# Side-chain substitutions in a minibinder against a 4-vinyl reductase domain protein

Target, a 4-vinyl reductase (4VR) domain-containing protein from Candidatus Acetothermia bacterium: MPAIVFRKEAMMSERVHSDDNLSCEVRVEEYLDIKEMIDEFGQPAYPAVRKYYFSCGYESGYDLLLALLKEGAISRERIVEDPPGSLLLLLQEFFTRRGGNQPVFERDNDTVYFKTENNVYCPSPIAQKQTGVQHRDVCAIHKRAFMEGVAKVLEEFVPGVEIQYSNMSSRTTDPQADCVEAFHVVYPW

Starting binder, 93 residues: QKLREIKLDMARKVFEKILRRGSRLMKSSSERGINKEPVVDFLEDLLDIAYDKIIKKVRDDDDDDDDSDDVEEEIEKLYEATKKRIQKFLKRN

This is the structural model for those sequences.
Amino acid sequence: MPAIVFRKEAMMSERVHSDDNLSCEVRVEEYLDIKEMIDEFGQPAYPAVRKYYFSCGYESGYDLLLALLKEGAISRERIVEDPPGSLLLLLQEFFTRRGGNQPVFERDNDTVYFKTENNVYCPSPIAQKQTGVQHRDVCAIHKRAFMEGVAKVLEEFVPGVEIQYSNMSSRTTDPQADCVEAFHVVYPW
Amino acid sequence: QKLREIKLDMARKVFEKILRRGSRLMKSSSERGINKEPVVDFLEDLLDIAYDKIIKKVRDDDDDDDDSDDVEEEIEKLYEATKKRIQKFLKRN
Repeated sequence: MPAIVFRKEAMMSERVHSDDNLSCEVRVEEYLDIKEMIDEFGQPAYPAVRKYYFSCGYESGYDLLLALLKEGAISRERIVEDPPGSLLLLLQEFFTRRGGNQPVFERDNDTVYFKTENNVYCPSPIAQKQTGVQHRDVCAIHKRAFMEGVAKVLEEFVPGVEIQYSNMSSRTTDPQADCVEAFHVVYPW
Repeated sequence: QKLREIKLDMARKVFEKILRRGSRLMKSSSERGINKEPVVDFLEDLLDIAYDKIIKKVRDDDDDDDDSDDVEEEIEKLYEATKKRIQKFLKRN
């Protein structure tokens, strides 16, 4: 578990997803797409699915970043000056505008952490039950690829910077664990 | 000859399935505000996977060079035609 102290209690005001809306980045139709590809094409389909969802996330993140720039919530100068702070803002705005469950965000130096507590509703096991696609595959391939796409938009604005994903803990491997994920801003210098 | 037509029918069915999924996915992605390019790229990736798998199976099953070459040529024609149909999704408004 990361040593970061989360300052906000997302649980106190956080909306819980209904069964009809599994999550903004994961829907029953998308689970069906994954299942159909695995059933038809086997393991070679996984990179194609990952690439597709990465592209969807990248477009979503790019459109959001352009909106934030137009609104004056962030500037190109701020992105270059403080890429981790700009990443934090982008991810917070993404989840806010998406709706549904709101992770708790914390920043430590060049890393942005986001946590979804174990007692918060998770749609992925429900989608697994309905479609047969493994919960791990949804989280590791579909959801992760989408979020990597959103985050990597910032690389266009700061040449040489790389944004790397880490999964710190997941209820897919430990049913009692919180889901803690991170993006690390890595400088070439 | 009967095996030839079975193999060609299999390829047609798989490629048509990709086109049907493409139409469904295009509609769903439009509802989510996703541009057409990622959908078309994905469908082309699926088509390439399907083509490679079918061609490998045809080659692995074949001890008769004449029949295999004709089947592969026809499957390649189906592949190219299907790819053009997928690319037409980009030209729709």

The site on the target was largely helical. It combined a hydrophobic patch (Ile34, Met37, Phe41, Pro44, Ala48, Val49, Tyr52) with acidic residues (Glu30, Asp33, Glu36, Glu40, Glu59) and the basic Arg27 and Lys51. The binder met it with its first two helices and the loop between them.

All structures and outcomes here came from a computational model and remain unverified by experiment. Each variant was built on the current lead, at first the starting binder, and compared with it.

## 1. R32Y, F42V and I49R

Binder Arg32 formed a salt bridge with target Glu30. Binder Phe42 lay against target Met37, Ala48, Val49 and Tyr52, and binder Ile49 against target Phe41 and Pro44. Replacing all three was predicted to diminish binding sharply, and the model could not place the variant reliably. A lost ion pair, a smaller hydrophobic side chain and a charge on a nonpolar surface could each have contributed.

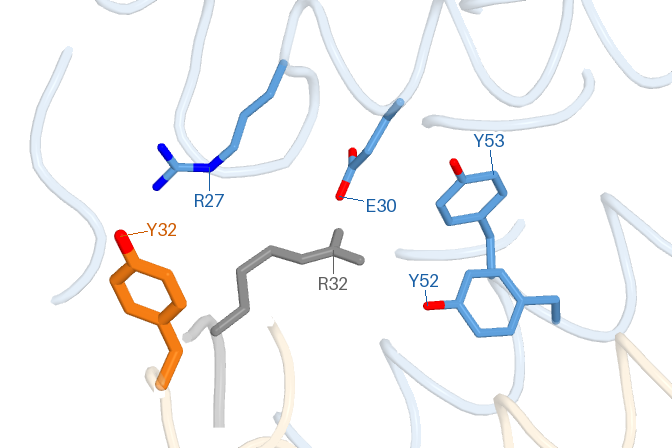
R32Y near target Arg27, Glu30, Tyr52 and Tyr53, with the variant overlaid on the earlier pose (old side chain gray, new one orange, target residues blue). Dashes in these pictures mark polar contacts in a single prediction; the text goes by what most predictions agree on, which may be fewer bonds.

## 2. L25M and F42M

Binder Leu25 and Phe42 both touched target Tyr52, with Phe42 also covering the neighboring hydrophobic patch. With methionine at both positions, the variant was predicted to bind far worse. Each methionine kept its predecessor's partners, so the contacts offered little explanation. Possibly a flexible chain filled the space at position 42 less snugly than the ring.

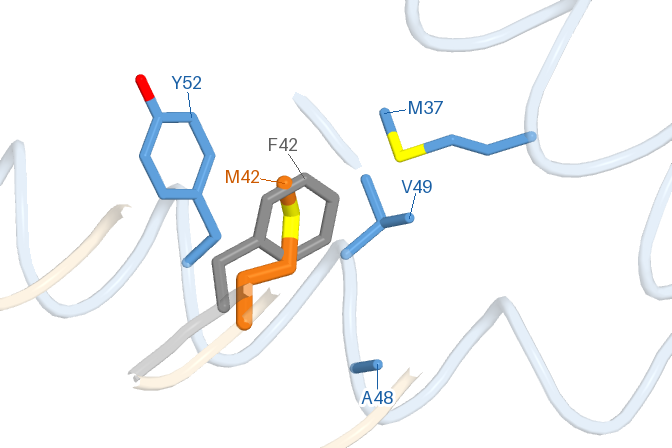
F42M among target Met37, Ala48, Val49 and Tyr52.

## 3. P38S and F42M

Binder Pro38, in helix 2, rested on target Tyr52, Ser55 and Glu59, and here it changed along with Phe42. The pair was expected to reduce affinity. Ser38 kept target Tyr52 and hydrogen-bonded to Glu59 but lost Ser55, while binder Met42 lost target Met37. The new hydrogen bond apparently did not make up for thinner packing.

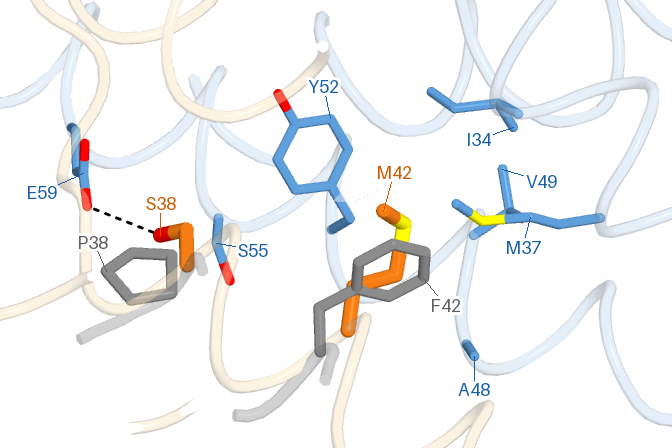
P38S and F42M with target Ile34, Met37, Ala48, Val49, Tyr52, Ser55 and Glu59.

## 4. V14I and R24L

Both binder residues were peripheral: Val14 grazed target Glu40 and Phe41, and Arg24 grazed target Glu36. Predicted binding was essentially unchanged. Ile14 stayed just as marginal and Leu24 found no lasting partner, so the added hydrophobic surface probably went unused.

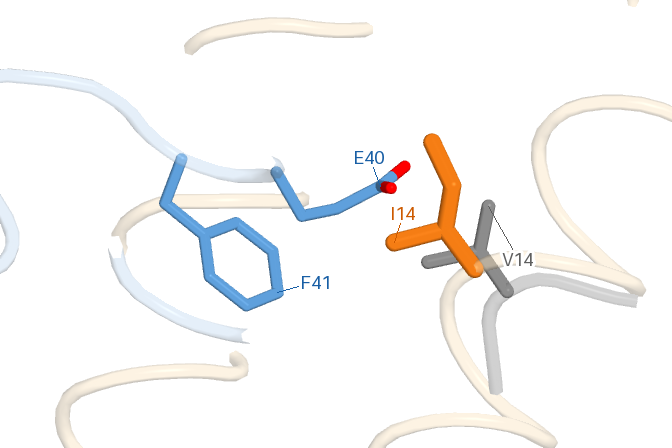
V14I beside target Glu40 and Phe41.

## 5. K17Q, I18S and P38E

Binder Lys17 paired with target Glu40, Ile18 leaned on target Phe41, and Pro38 sat against target Tyr52, Ser55 and Glu59. Together the substitutions were expected to hurt badly. Gln17 only brushed Glu40, which binder Arg21 took up, and Ser18 fell out of contact. Binder Glu38 lost target Tyr52 and brought a negative charge close to Glu59. Repulsion and lost packing were both plausible causes.

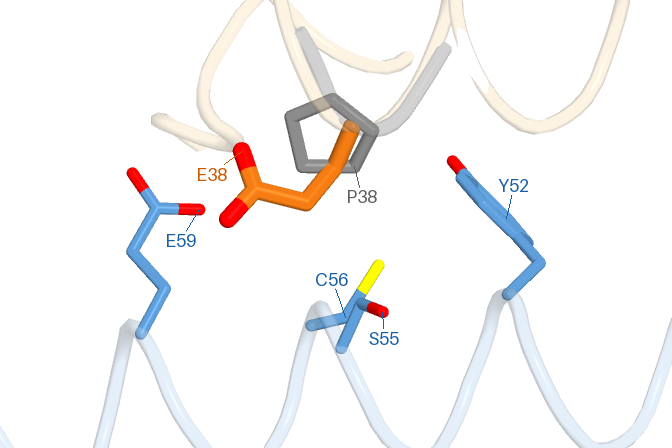
P38E near target Tyr52, Ser55, Cys56 and Glu59.

## 6. L25E and N35L

Binder Leu25 touched target Tyr52, while Asn35, in the binder's loop, lay against target Glu59 and made a backbone hydrogen bond to it. The variant was predicted to bind about as well as the current lead. Glu25 hydrogen-bonded to target Tyr52 but approached the like-charged Asp33, and Leu35 kept the Glu59 contact without the hydrogen bond. Gains and losses may have canceled.

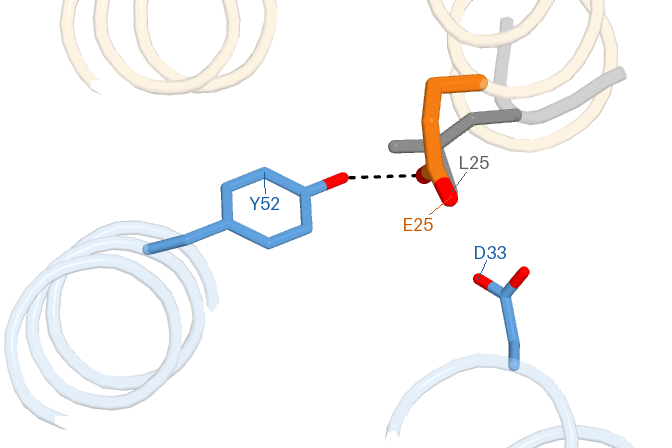
L25E with target Asp33 and Tyr52.

## 7. M10H, L25M and L46I

Binder Met10 had no persistent target partner, Leu25 touched target Tyr52, and Leu46 covered target Met37 and Phe41. These substitutions were expected to enhance affinity, and all three were carried forward in a new lead.

Met25 reached target Ile34 as well as Tyr52, Ile46 kept the same partners, and His10 stayed off the interface. Binder Arg21 also gained contact with target Asp33. Methionine's longer reach may have helped, although no substitution was tested alone. Its success in this combination made F42M the likelier liability in variant 2.

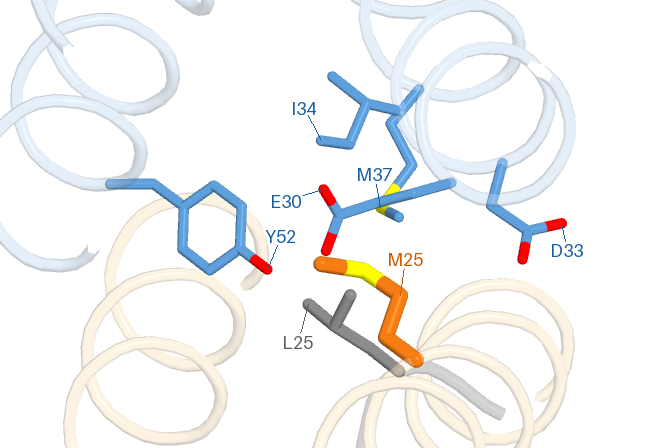
L25M among target Glu30, Asp33, Ile34, Met37 and Tyr52.

## 8. R21M, I46Q and I49M

In the current lead, binder Arg21 formed salt bridges with target Asp33 and Glu36 and touched Met37. Binder Ile46 and Ile49 both met target Phe41, with Met37 and Pro44 as their respective other partners. A large loss of affinity was predicted, and no dependable binding arrangement emerged. A polar glutamine against the hydrophobic patch was a reasonable suspect, but the three effects could not be separated.

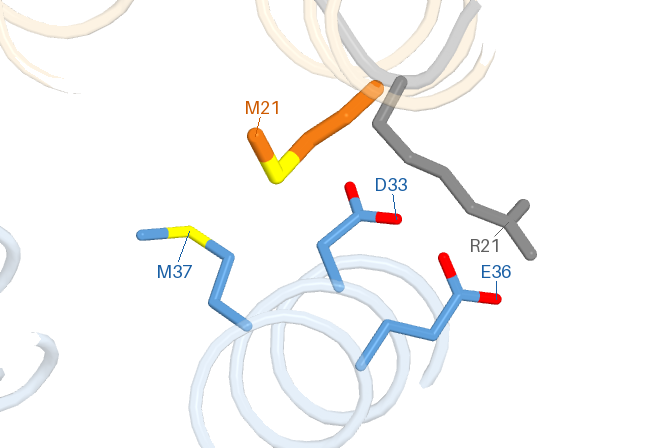
R21M near target Asp33, Glu36 and Met37.

## 9. R21H, N35R and A50R

Besides Arg21 with its salt bridges, this variant replaced binder Asn35, hydrogen-bonded to target Glu59, and Ala50, which touched target Phe41. It was predicted to bind much worse. His21 met target Glu36 and Phe41, Arg35 made a backbone hydrogen bond to Glu59, and Arg50 stayed on Phe41. Elsewhere, binder Val14 lost target Phe41, and binder Met25 and Phe42 lost target Ile34. Bulk at position 50 may have shifted the helices.

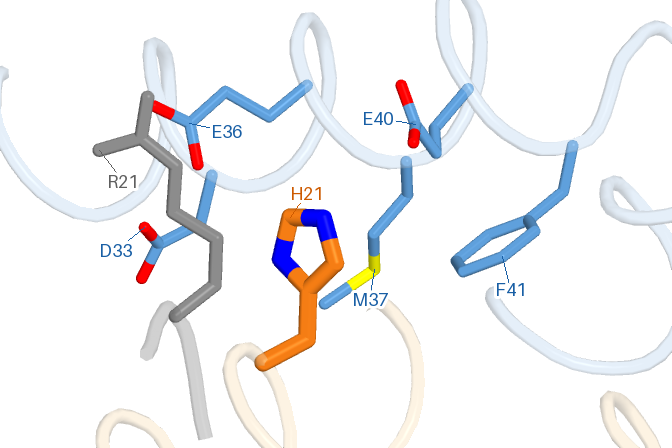
R21H with target Asp33, Glu36, Met37, Glu40 and Phe41.

## 10. R24H and F42L

Binder Arg24 now formed a salt bridge with target Asp33, and Phe42 touched target Ile34, Met37, Ala48, Val49 and Tyr52. The substitutions were expected neither to help nor to hurt. His24 hydrogen-bonded to Asp33, and Leu42 kept all the ring's partners except Met37. Position 42 therefore seemed not to need aromaticity, and branched leucine may have fitted better than methionine.

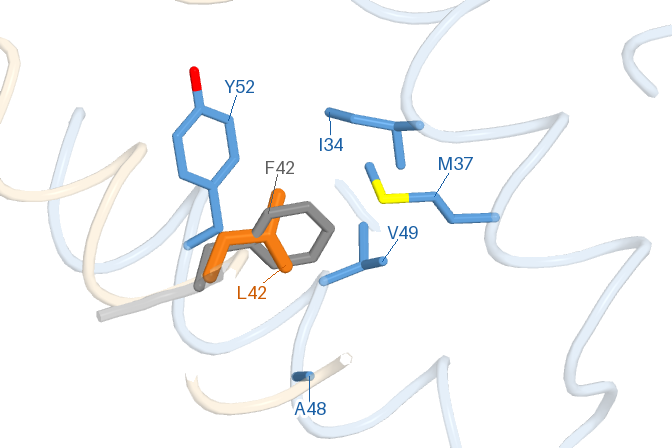
F42L among target Ile34, Met37, Ala48, Val49 and Tyr52.

## 11. R21L, R24K and R32L

These binder arginines all paired with target acids: Arg21 with Asp33 and Glu36, Arg24 with Asp33, and Arg32 with Glu30, despite lying near target Arg27. Exchanging them was predicted to diminish binding. Lys24 preserved its salt bridge, Leu21 touched target Asp33 and Met37, and Leu32 merely skimmed target Arg27. The lost Glu30 pairing may have mattered, as may reduced packing against target Ile34 and Met37 by binder Met25 and Phe42, respectively.

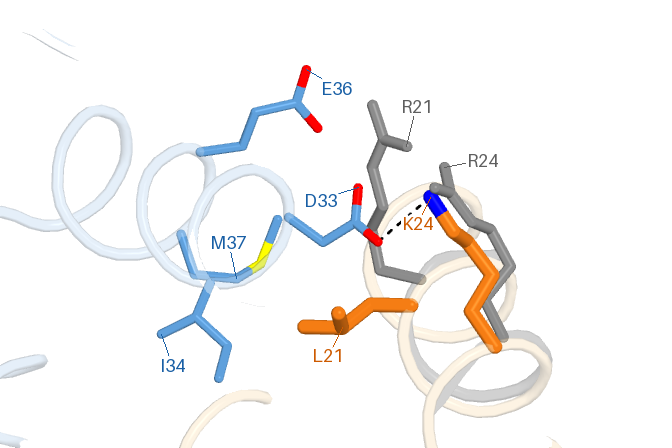
R21L and R24K beside target Asp33, Ile34, Glu36 and Met37.

## 12. R21A, D45S and I46R

Binder Arg21 paired with target Asp33 and Glu36, Asp45 paired with target Lys51, and Ile46 covered target Met37 and Phe41. The variant was expected to reduce affinity greatly, and its position on the target was left uncertain. Forcing arginine into a hydrophobic contact was probably costly, and the loss of the Lys51 salt bridge may have added to the cost.

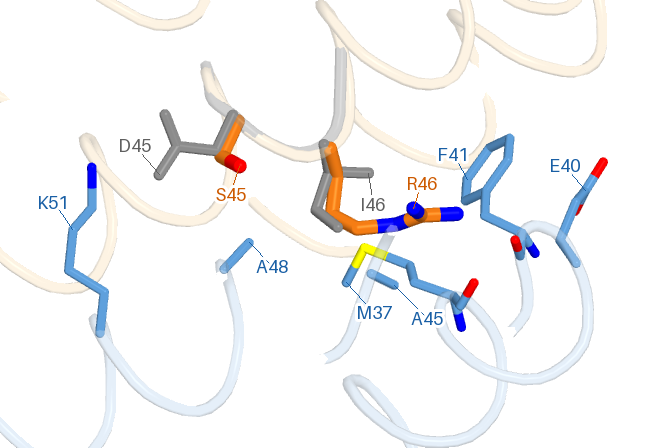
I46R and D45S, overlaid on the earlier pose, near target Met37, Glu40, Phe41, Ala45, Ala48 and Lys51.

## 13. N35V, D45N and I46V

Binder Asn35 hydrogen-bonded to target Glu59, Asp45 paired with target Lys51, and Ile46 lay on target Met37 and Phe41. Modest as these changes were in size, they were predicted to diminish binding severely. Neutral Asn45 hardly reached target Ala48 or Lys51, Val35 lost the hydrogen bond, and Val46 kept its partners with less bulk. Since variant 6 had tolerated a nonpolar residue at 35, suspicion fell mainly on the lost charge and the smaller side chain at 46.

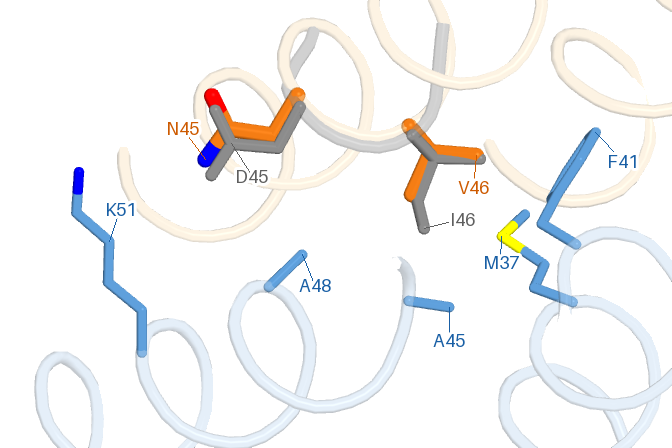
I46V and D45N with target Met37, Phe41, Ala45, Ala48 and Lys51.

## 14. A50M and K53F

Binder Ala50 touched target Phe41, and Lys53 hydrogen-bonded to the backbone of target Glu40. The two substitutions were expected to hurt. Met50 remained on Phe41, but Phe53 made no sustained contact. As in variant 9, binder Val14 lost target Phe41 and both Met25 and Phe42 lost target Ile34, again suggesting that a large residue at 50 displaced the binder.

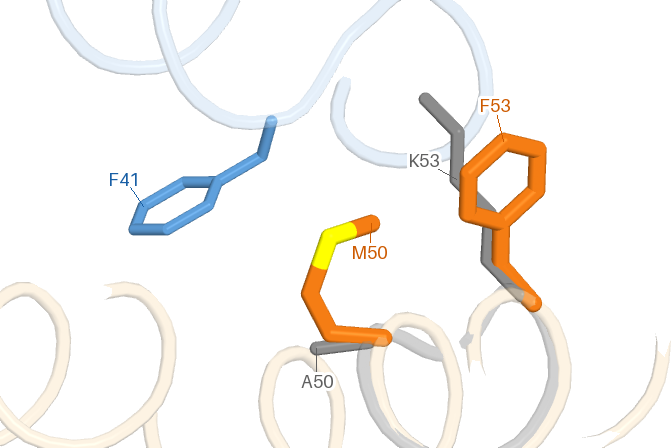
K53F and A50M near target Phe41, with the old binder overlaid on the new pose.

## 15. K17S, P38A and A50Y

Binder Lys17 paired with target Glu40, Pro38 met target Tyr52, Ser55 and Glu59, and Ala50 met target Phe41. This combination was predicted to bind worse. Ser17 offered Glu40 only a hydrogen bond, and Ala38 retained only Tyr52. Binder Tyr50 added a hydrogen bond to the backbone of target Phe41, which apparently could not offset the weaker contacts elsewhere.

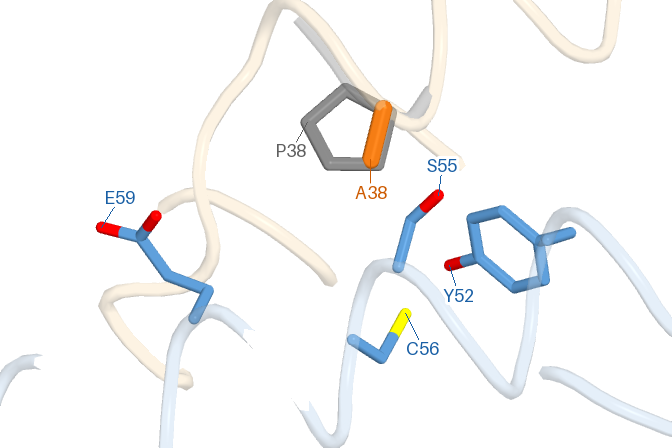
P38A near target Tyr52, Ser55, Cys56 and Glu59.

## 16. V14T and P38L

Binder Val14 touched target Phe41, and Pro38 rested on target Tyr52, Ser55 and Glu59. The pair was predicted to boost binding, and this variant became the current lead. Thr14 kept its contact, while Leu38 held all of proline's partners and added target Cys56. A larger nonpolar side chain probably filled this spot better, consistent with the serine, glutamate and alanine variants, though V14T could have contributed.

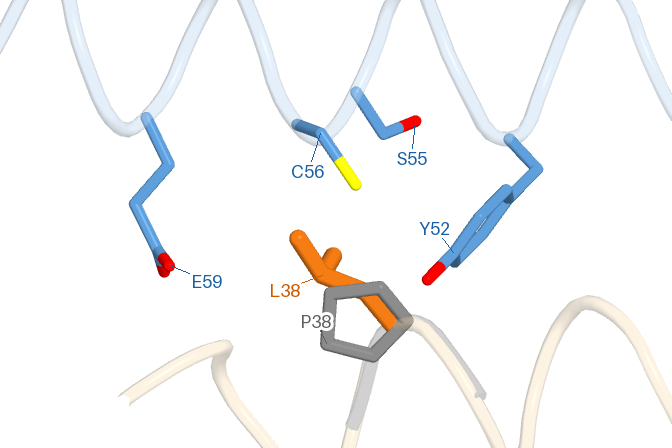
P38L with target Tyr52, Ser55, Cys56 and Glu59, the old binder overlaid on the new pose.

## 17. R21A and I49V

In the current lead, binder Arg21 paired with target Glu36 and touched Met37, while Ile49 lay against target Phe41 and Pro44. Shortening both was expected to enhance affinity, and both substitutions were kept.

Ala21 only skirted its target neighbors, and Val49 retained its partners. Binder Lys17 gained contact with target Glu36, and binder Ile46 with target Ala45 and Ala48, so the smaller side chains may have let the helices settle closer. Arg21's salt bridge was evidently dispensable, which pointed toward the accompanying substitutions in variant 12.

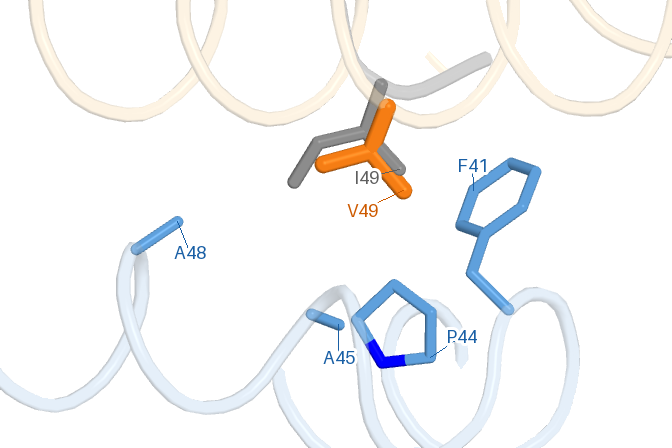
I49V beside target Phe41, Pro44, Ala45 and Ala48.

## The final design and what the predictions favor

The best design was variant 17, carrying M10H, V14T, R21A, L25M, P38L, L46I and I49V. It was predicted to bind far better than the starting binder, with a confidently modeled interface.

Final sequence: QKLREIKLDHARKTFEKILRAGSRMMKSSSERGINKELVVDFLEDILDVAYDKIIKKVRDDDDDDDDSDDVEEEIEKLYEATKKRIQKFLKRN

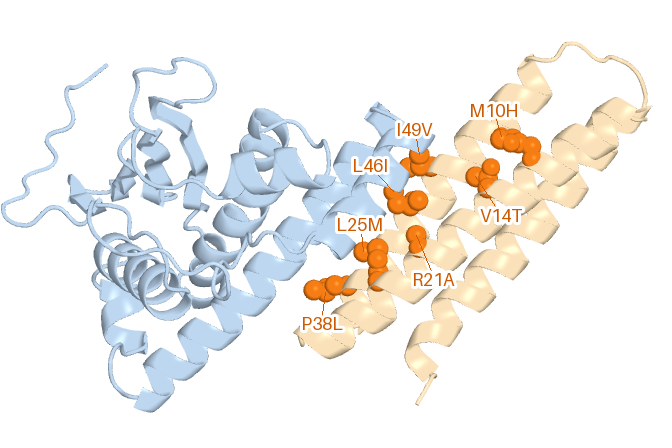
The final complex, with the target pale blue, the binder pale orange and side chains that differ from the start shown as orange spheres.

The predictions favored a hydrophobic core with closely matched side-chain sizes. Around target Tyr52, that meant binder Met25 reaching target Ile34, Leu38 reaching target Cys56, and phenylalanine or leucine at 42. Around target Phe41, it meant binder Ile18, Ile46, a compact valine at 49 and alanine at 50.

At the rim, every lead retained binder Lys17 for target Glu40, Arg32 for target Glu30 and Asp45 for target Lys51. Binder positions 24 and 35 were more forgiving, and alanine sufficed at 21.

The predictions argued against small or acidic residues at binder position 38, methionine or valine at 42, polar or shorter side chains at 46, long ones at 49 and bulk at 50. Because every variant combined substitutions, these preferences remained inferences, firmest where several variants agreed.